The target is an antibiotic biosynthesis monooxygenase from Actinomycetota.

Target sequence: MLVVTRYVVPAEEADDFSGLAAAALEALTARPGCTAGWVGRAVDDATLWTLTTTWTNVGAYRRALSAYDVKVRAVPLMYRAVDEATAYEPIVTWSPGSGTQNHEPARSVDADAAHPGE

Starting minibinder: SRAAIEARLTPEQRRRFRALLRLALRDPLVARLLLYDYDDEDYDEDNPGYHDNYEAFPNPEKRFRMRRFFRAYEAVGGVSMLDVRLAFRELAQ

The predicted pose of the binder on its target:
Amino acid sequence: MLVVTRYVVPAEEADDFSGLAAAALEALTARPGCTAGWVGRAVDDATLWTLTTTWTNVGAYRRALSAYDVKVRAVPLMYRAVDEATAYEPIVTWSPGSGTQNHEPARSVDADAAHPGE
Amino acid sequence: SRAAIEARLTPEQRRRFRALLRLALRDPLVARLLLYDYDDEDYDEDNPGYHDNYEAFPNPEKRFRMRRFFRAYEAVGGVSMLDVRLAFRELAQ
């Protein structure tokens, strides 16, 4: 599970934003099921930032958003993000150790929703 | 306390802070965020229905209301989200 939020930050606010983003990342990465996290800034545009986290599944992310520390330190910042889709299920992944992996979409959403008489 | 928080604000910050609290009081979605944490004791991986009470993927209307609140929060200056939660809990009694 990949979560990416994008931010447009005026250059004069960069230091303050960096501190807030680091605090948000700390709160998120402390949650069970968080597997990686990044705060990044665009190489070609110093006003564009990302906060990126990966999770074992969507449930781990939902539970993390319910945690007190995340609600205080991360959620307020994440609502500053560009208003766009942020949460992505992995379809194809690659790592040096595992090579390319293809992932099934979340099956419970599609198959069970289509069955009459459940 | 709310009084202690307000005492360390400028007049402009205090006006915005009070406006922020009024916004939260009129919006049940925001009020729930400020009053209810689904308690650390109730954060139970074995009860998935409870974990779904926080809307990780709100509809566009709810997303707008939350974004409006957090923009107003940032515009106050000089207060943390903890300050806002403490003051709001005091007000909502």
């Amino acid at each position: 599970m990949l979560v990416v939020t994008r931010y447009v930050v005026p250059a004069e606010e960069a230091d303050d934003f960096s501190g807030l983003a680091a605090a948000a990342l700390e709160a998120l990465t402390a949650r069970p099921g968080c597997t990686a996290g990044w705060v990044g800034r665009a190489v070609d545009d110093a006003t564009l930032w990302t906060l990126t986290t990966t999770w074992t599944n969507v449930g781990a992310y939902r539970r993390a958003l319910s945690a007190y520390d995340v609600k205080v330190r991360a959620v307020p910042l994440m609502y500053r993000a560009v208003d766009e889709a942020t949460a992505y299920e992995p379809i194809v992944t690659w790592s040096p150790g595992s090579g390319t992996q293809n992932h099934e979409p979340a099956r419970s959403v599609d198959a069970d929703a289509a069955h009459p008489g459940e | 306390s709310r009084a202690a928080i307000e005492a360390r604000l400028t007049p402009e910050q205090r006006r915005r802070f009070r406006a922020l609290l009024r916004l939260a009081l009129r919006d049940p979605l925001v009020a729930r965020l400020l009053l209810y944490d689904y308690d650390d004791e109730d954060y139970d991986e074995d009860n998935p229905g409870y974990h779904d009470n926080y809307e990780a993927f709100p509809n566009p209307e709810k997303r707008f209301r939350m974004r409006r609140f957090f923009r107003a929060y940032e515009a106050v200056g000089g207060v943390s989200m903890l300050d806002v939660r403490l003051a709001f809990r005091e007000l909502a009694q």

All the structures and binding outcomes we discuss come from computation, and none has been measured.

Our first candidate makes three substitutions in the binder, H51F, Y54F and R85I, and its predicted affinity is about the same as that of the start. In helix 4, His51 has no steady partner, whereas Phe51 rests against the target's Arg62. Position 54 goes the other way: the tyrosine lies against target Leu65, Ser66 and Lys71, but the phenylalanine holds no lasting contact. In helix 6, Ile85 meets target Tyr68, as the arginine does. The binder also shifts, drawing its Ala56 and Phe57 away from target Arg62. Gains and losses may simply cancel, and the starting design remains our baseline.

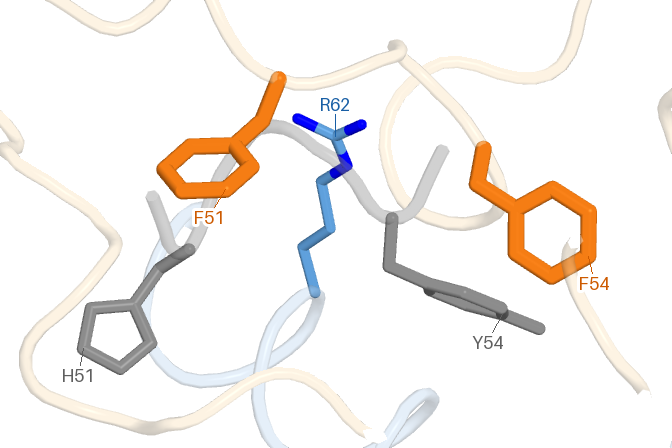
Y54F and H51F near target Arg62, with the old binder laid onto the new pose; old side chains are gray, new ones orange and target residues blue. Each close-up shows one of several predicted models, with close polar atoms joined by dashes; the discussion ignores those that don't recur across predictions.

Next come Y38R, D52S and R85K, and this candidate is far inferior by the score. In the baseline, the binder's loop residue Tyr38 has no steady contact, Asp52 only grazes target Arg62, and Arg85 leans on target Tyr68. The altered binder cannot be placed reliably, so we have no new contacts to inspect. The sparse old ones do not explain so large a drop.

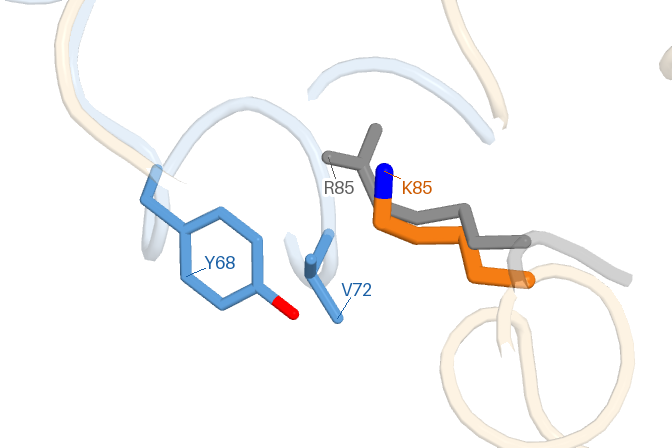
R85K beside the target's Tyr68 and Val72.

With Y54F, F57R and E74Y, predicted affinity is lower than the baseline's. All three positions start out engaged. Besides the Tyr54 contacts we have seen, binder Phe57 sits among target Val58, Tyr61, Arg62 and Ala87, and Glu74, in helix 5, forms a salt bridge with target Arg80. The candidate has no dependable pose. Putting a positive charge into a largely nonpolar site beside an arginine could hurt, as could giving up the salt bridge, but we cannot separate these effects.

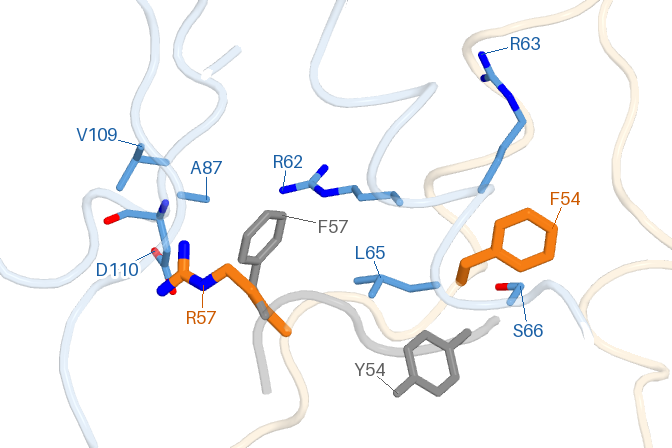
F57R and Y54F, with target residues including Arg62, Leu65, Ser66 and Ala87.

Now take F70H alone, which is far inferior by the score. Phe70, in the binder's helix 5, covers a hydrophobic patch made of target Val75, Pro76 and Tyr79. Histidine keeps a flat ring, but it is smaller and more polar, with nitrogens that are costly to bury without hydrogen-bond partners. No convincing complex emerges, which suggests that this patch needs a nonpolar side chain.

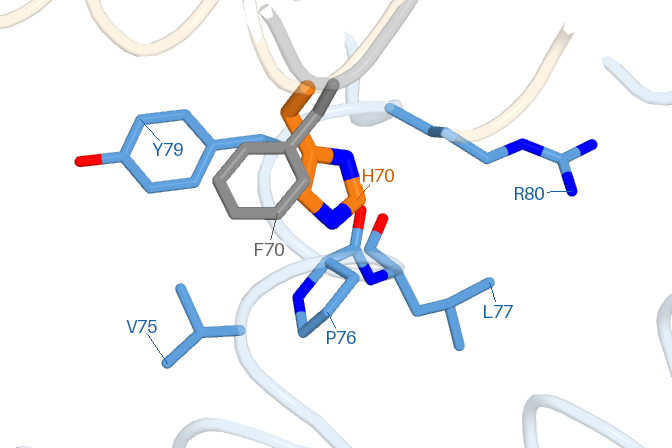
F70H laid onto the earlier design's pose, near target Val75, Pro76 and Tyr79.

The substitution L33F gives higher predicted affinity. In the binder's helix 3, Leu33 touches only target Lys71. Phe33 keeps that contact, adds a backbone hydrogen bond to the same lysine, and reaches target Val75. The larger ring probably fills the space between the valine and the lysine's hydrocarbon stem more fully. We carry L33F forward in a new baseline.

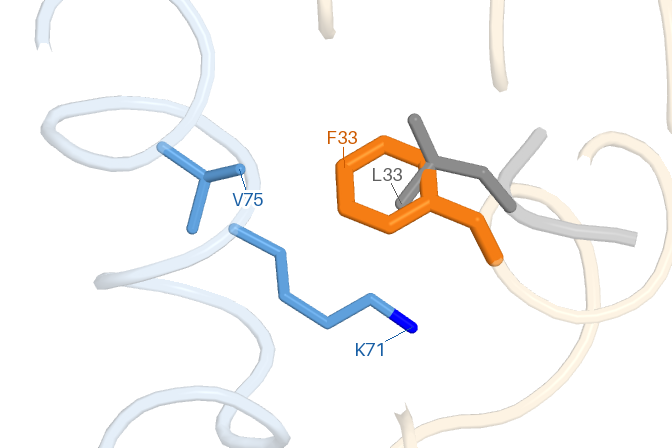
L33F with the target's Lys71 and Val75.

At the same position, F33R makes predicted affinity far lower. The ring that lies against target Lys71 and Val75 is gone, and the binder finds no trustworthy placement. Arginine is long, but it would bring a positive charge next to a lysine and a polar tip next to a valine. Comparing leucine, phenylalanine and arginine, we can infer that size helps here when it is hydrophobic. Phe33 stays.

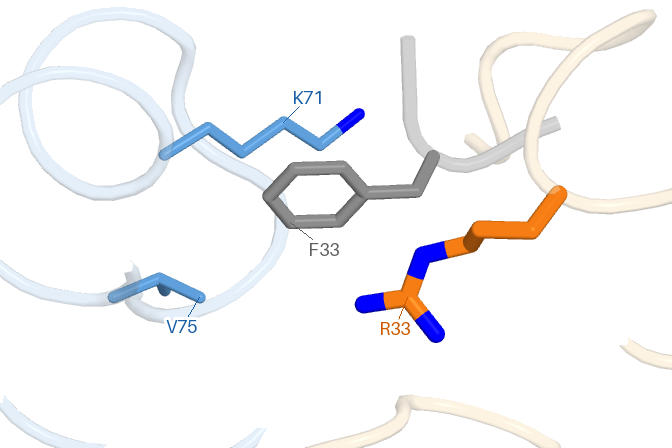
F33R with the target's Lys71 and Val75.

The candidate combining Y36A, D40L and R67M is far inferior to the baseline by the score. In the binder's loop, Tyr36 makes a backbone hydrogen bond to target Lys71, while Asp40 pairs with target Arg31 and touches Pro32. Over in helix 5, Arg67 lies along target Tyr79 and pairs with Asp83. Leucine and methionine cannot form those salt bridges, which is a plausible cost, although without a reliable pose we cannot assign the blame.

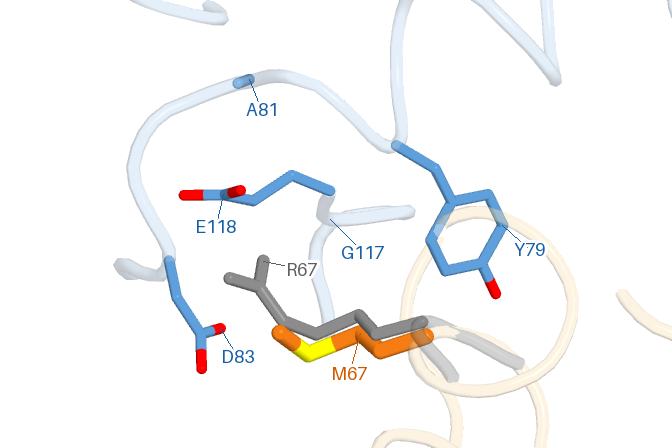
R67M laid onto the earlier design's pose, near target Tyr79, Ala81 and Asp83.

For D37Y, R67W and E74V, predicted affinity is also far lower. The baseline's Asp37 sits against target Tyr68 and forms a salt bridge with Lys71, its Arg67 pairs with target Asp83, and its Glu74 now only brushes target Arg80. The candidate's position on the target is uncertain. Replacing well-matched charges with bulky aromatic rings may be the trouble, but no substitution is tested alone.

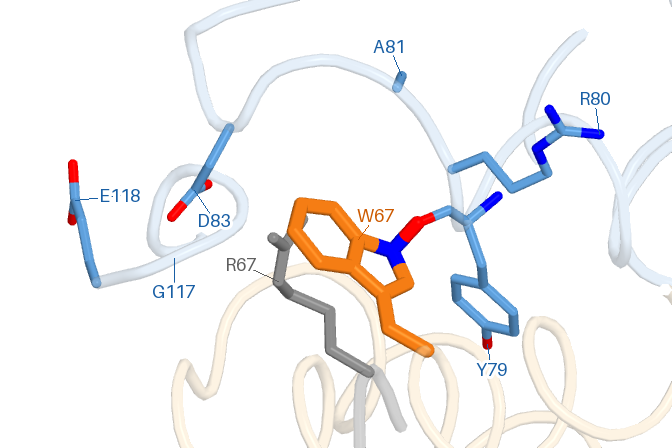
R67W, with target residues including Tyr79, Arg80 and Asp83.

Then we have D40W, Y54R and R67Y, together far inferior by the score. They remove the binder's charged partners for target Arg31 and Asp83, and put a charge where Tyr54 meets target Leu65 and Ser66. Again there is no clear binding arrangement. Notice that the three candidates replacing Arg67 all fare badly, yet each also loses an acidic loop residue, so the case for Arg67 itself is only suggestive.

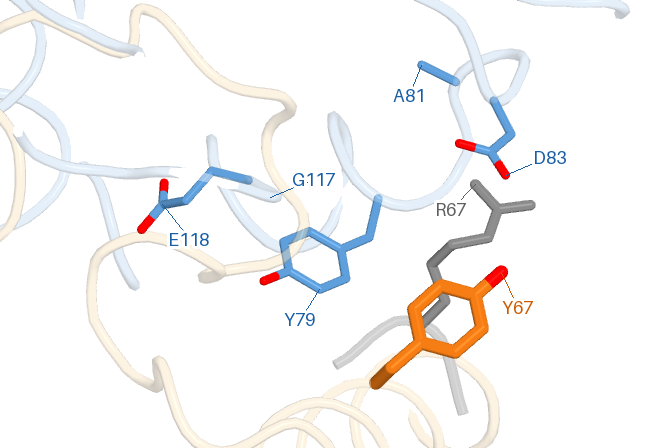
R67Y, with target residues including Tyr79, Ala81 and Asp83.

On its own, F57I leaves predicted affinity far lower. In this baseline, the binder's Phe57 reaches target Met1, Val58, Tyr61, Arg62 and Ala87, while the isoleucine version cannot be positioned with confidence. Both side chains are hydrophobic, so the difference probably lies in shape: a short, branched group cannot span the surface that a broad ring covers.

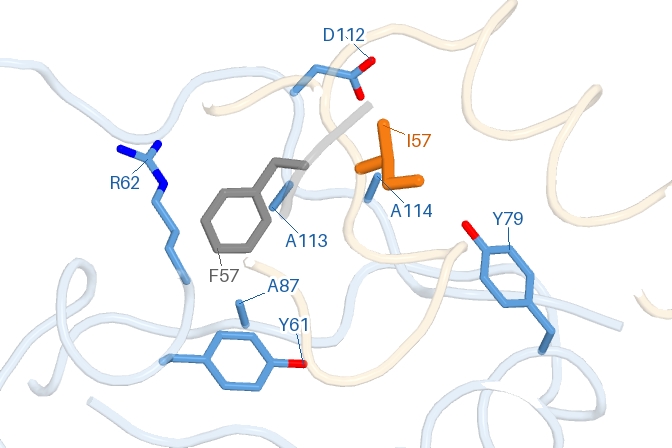
F57I laid onto the earlier design's pose, with target residues including Tyr61, Arg62, Tyr79 and Ala87.

Returning to helix 5, F70V is inferior by the score. Val70 still touches target Pro76 and Tyr79, but it loses the phenylalanine's contact with Val75, and the binder shifts. Taken with the histidine result, this suggests that the patch calls for both nonpolar character and reach, and valine supplies only the first. The baseline still carries just L33F.

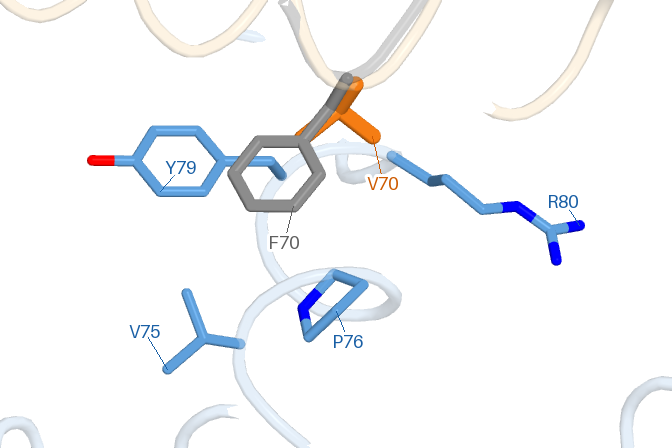
F70V beside target Val75, Pro76, Tyr79 and Arg80.

With P58Q, predicted affinity is far higher. Pro58, in the binder's helix 4, hardly reaches target Tyr79, whereas Gln58 makes a hydrogen bond to target Thr86. The pose changes too. Binder Tyr54 gains target Tyr61, and binder Phe57 leaves target Met1, Val58 and Arg62 while picking up Thr5 and Met78. Proline restricts the backbone and lacks an amide hydrogen, so the benefit may come from letting the helix resettle as well as from the new bond. P58Q joins the baseline.

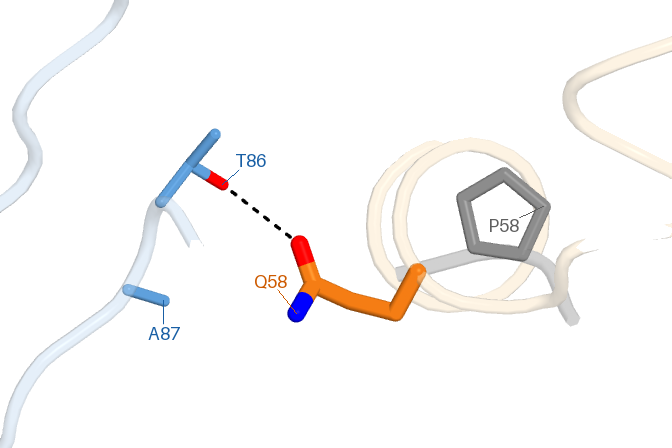
P58Q near target Thr86 and Ala87, with the old binder laid onto the new pose.

Adding G49A, L82A and R85I produces a candidate that is superior by the score. Ala49 lightly touches target Ser66, where glycine has no steady contact, and alanine generally stabilizes a helix better. Ala82 settles against target Val72, which the larger leucine only skims. Ile85 keeps the contact with target Tyr68 while removing a positive charge close to target Lys71.

Elsewhere, binder Tyr38 gains target Arg63, and binder Phe57 gains target Leu65 while losing Thr5, Thr86 and a backbone hydrogen bond to Tyr79. Less repulsion and a closer fit are reasonable explanations, but the credit belongs to the group, particularly as R85I also appears in our first candidate without a net gain. All three substitutions go forward.

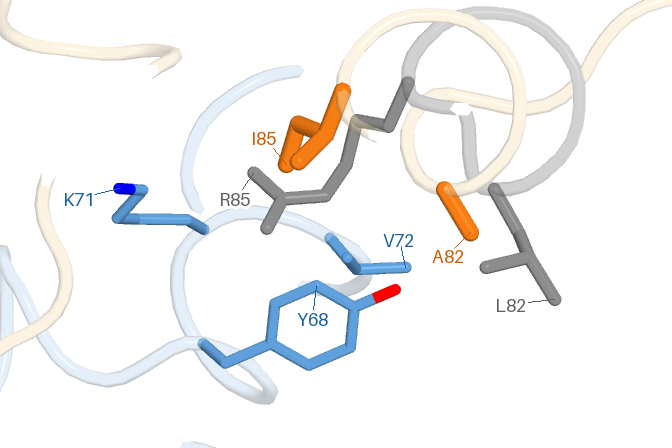
R85I and L82A with target Tyr68, Lys71 and Val72.

Against this baseline, Y43I leaves predicted affinity essentially unchanged. The binder's loop residue Tyr43 rests on target Pro116, and isoleucine has no persistent contact. That interaction apparently contributes little, and with nothing gained we keep the tyrosine.

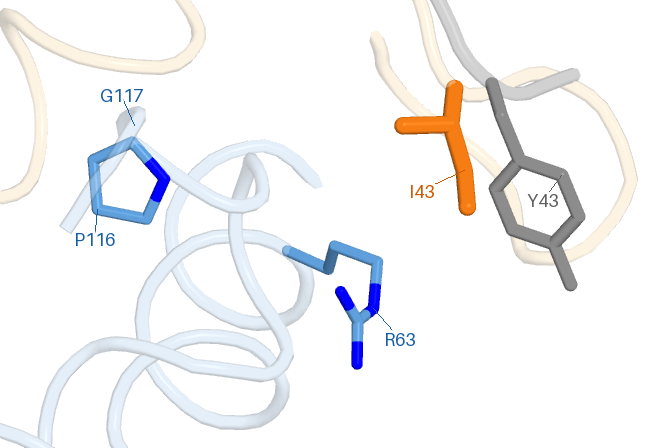
Y43I with target Arg63, Pro116 and Gly117.

In the same loop, Y38V is about level with the baseline by the score. Like tyrosine, valine touches target Arg63 and Ser66 and keeps a backbone-to-backbone hydrogen bond with Ser66. It adds target Ala67, and binder His51 meets target Arg62, but binder Asp40 loses its salt bridge to target Arg31. A main-chain bond needs no aromatic ring, which may explain the tolerance. Tyr38 is retained.

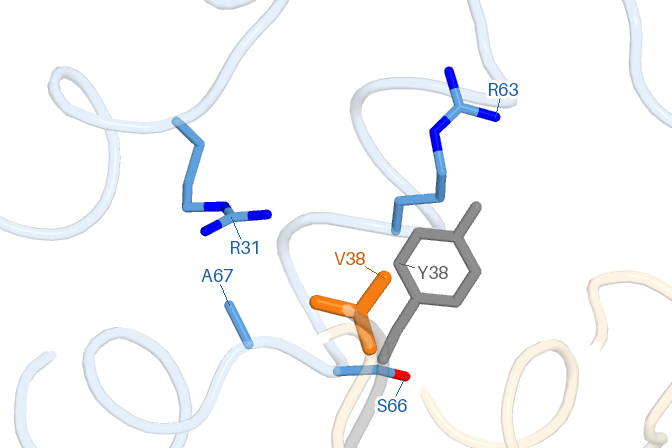
Y38V among target Arg31, Arg63, Ser66 and Ala67.

The candidate with E45V shows about the same predicted affinity as the baseline. Glu45, in the binder's loop, makes only glancing contact with target Ala113 and Ala114, and valine has no regular partner. A backbone hydrogen bond appears between binder Ala49 and target Ser66 without evident benefit. Position 45 seems peripheral, and the substitution is not kept.

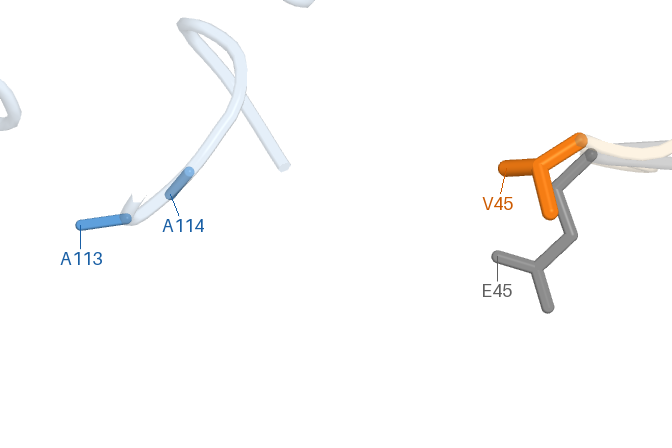
E45V near target Ala113 and Ala114.

The best design of the series therefore carries L33F, G49A, P58Q, L82A and R85I. Its predicted affinity is far higher than that of the start, and its interface is modelled with confidence.

Its sequence is: SRAAIEARLTPEQRRRFRALLRLALRDPLVARFLLYDYDDEDYDEDNPAYHDNYEAFQNPEKRFRMRRFFRAYEAVGGVSMADVILAFRELAQ

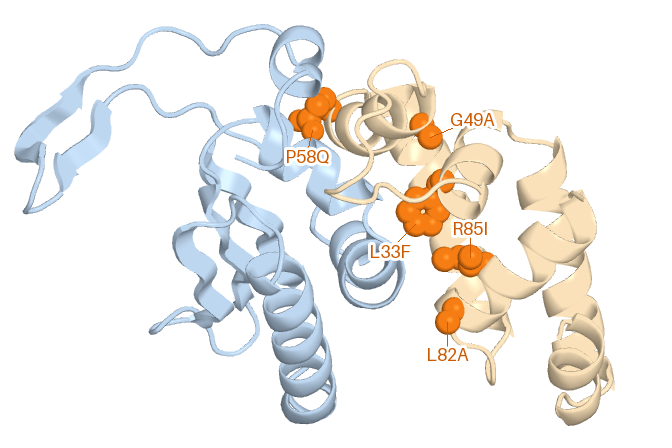
The whole final complex, with the target in pale blue, the binder in pale orange and the side chains that differ from the start as orange spheres.

So what does this target want from a binder? The predictions favor an aromatic core laid over its helices: Phe33 against target Lys71 and Val75, Phe57 against target Leu65, Met78 and Tyr79, and Phe70 against target Val75, Pro76 and Tyr79. Single substitutions support each of these, and they also support glutamine over proline at binder position 58, although its hydrogen bond is not among the final contacts. Binder Tyr54 extends the core toward target Val58 and Tyr61, while the nonpolar Met81, Ala82 and Ile85 cover the area around target Tyr68, Val72 and Pro76.

Around that core, the favored design matches charges, pairing binder Asp37 with target Lys71, binder Asp40 with target Arg31, and binder Arg63 and Arg67 with target Asp83. The evidence for these pairs is weaker, since none is tested alone and the Asp40 bridge can lapse without a net cost. The binder's loop adds backbone hydrogen bonds at positions 36 and 38, and tolerates branched nonpolar side chains at 38, 43 and 45. What the predictions advise against is a positive charge at binder position 33, a smaller or more polar side chain at 57 or 70, and stripping away several of the charged partners at once.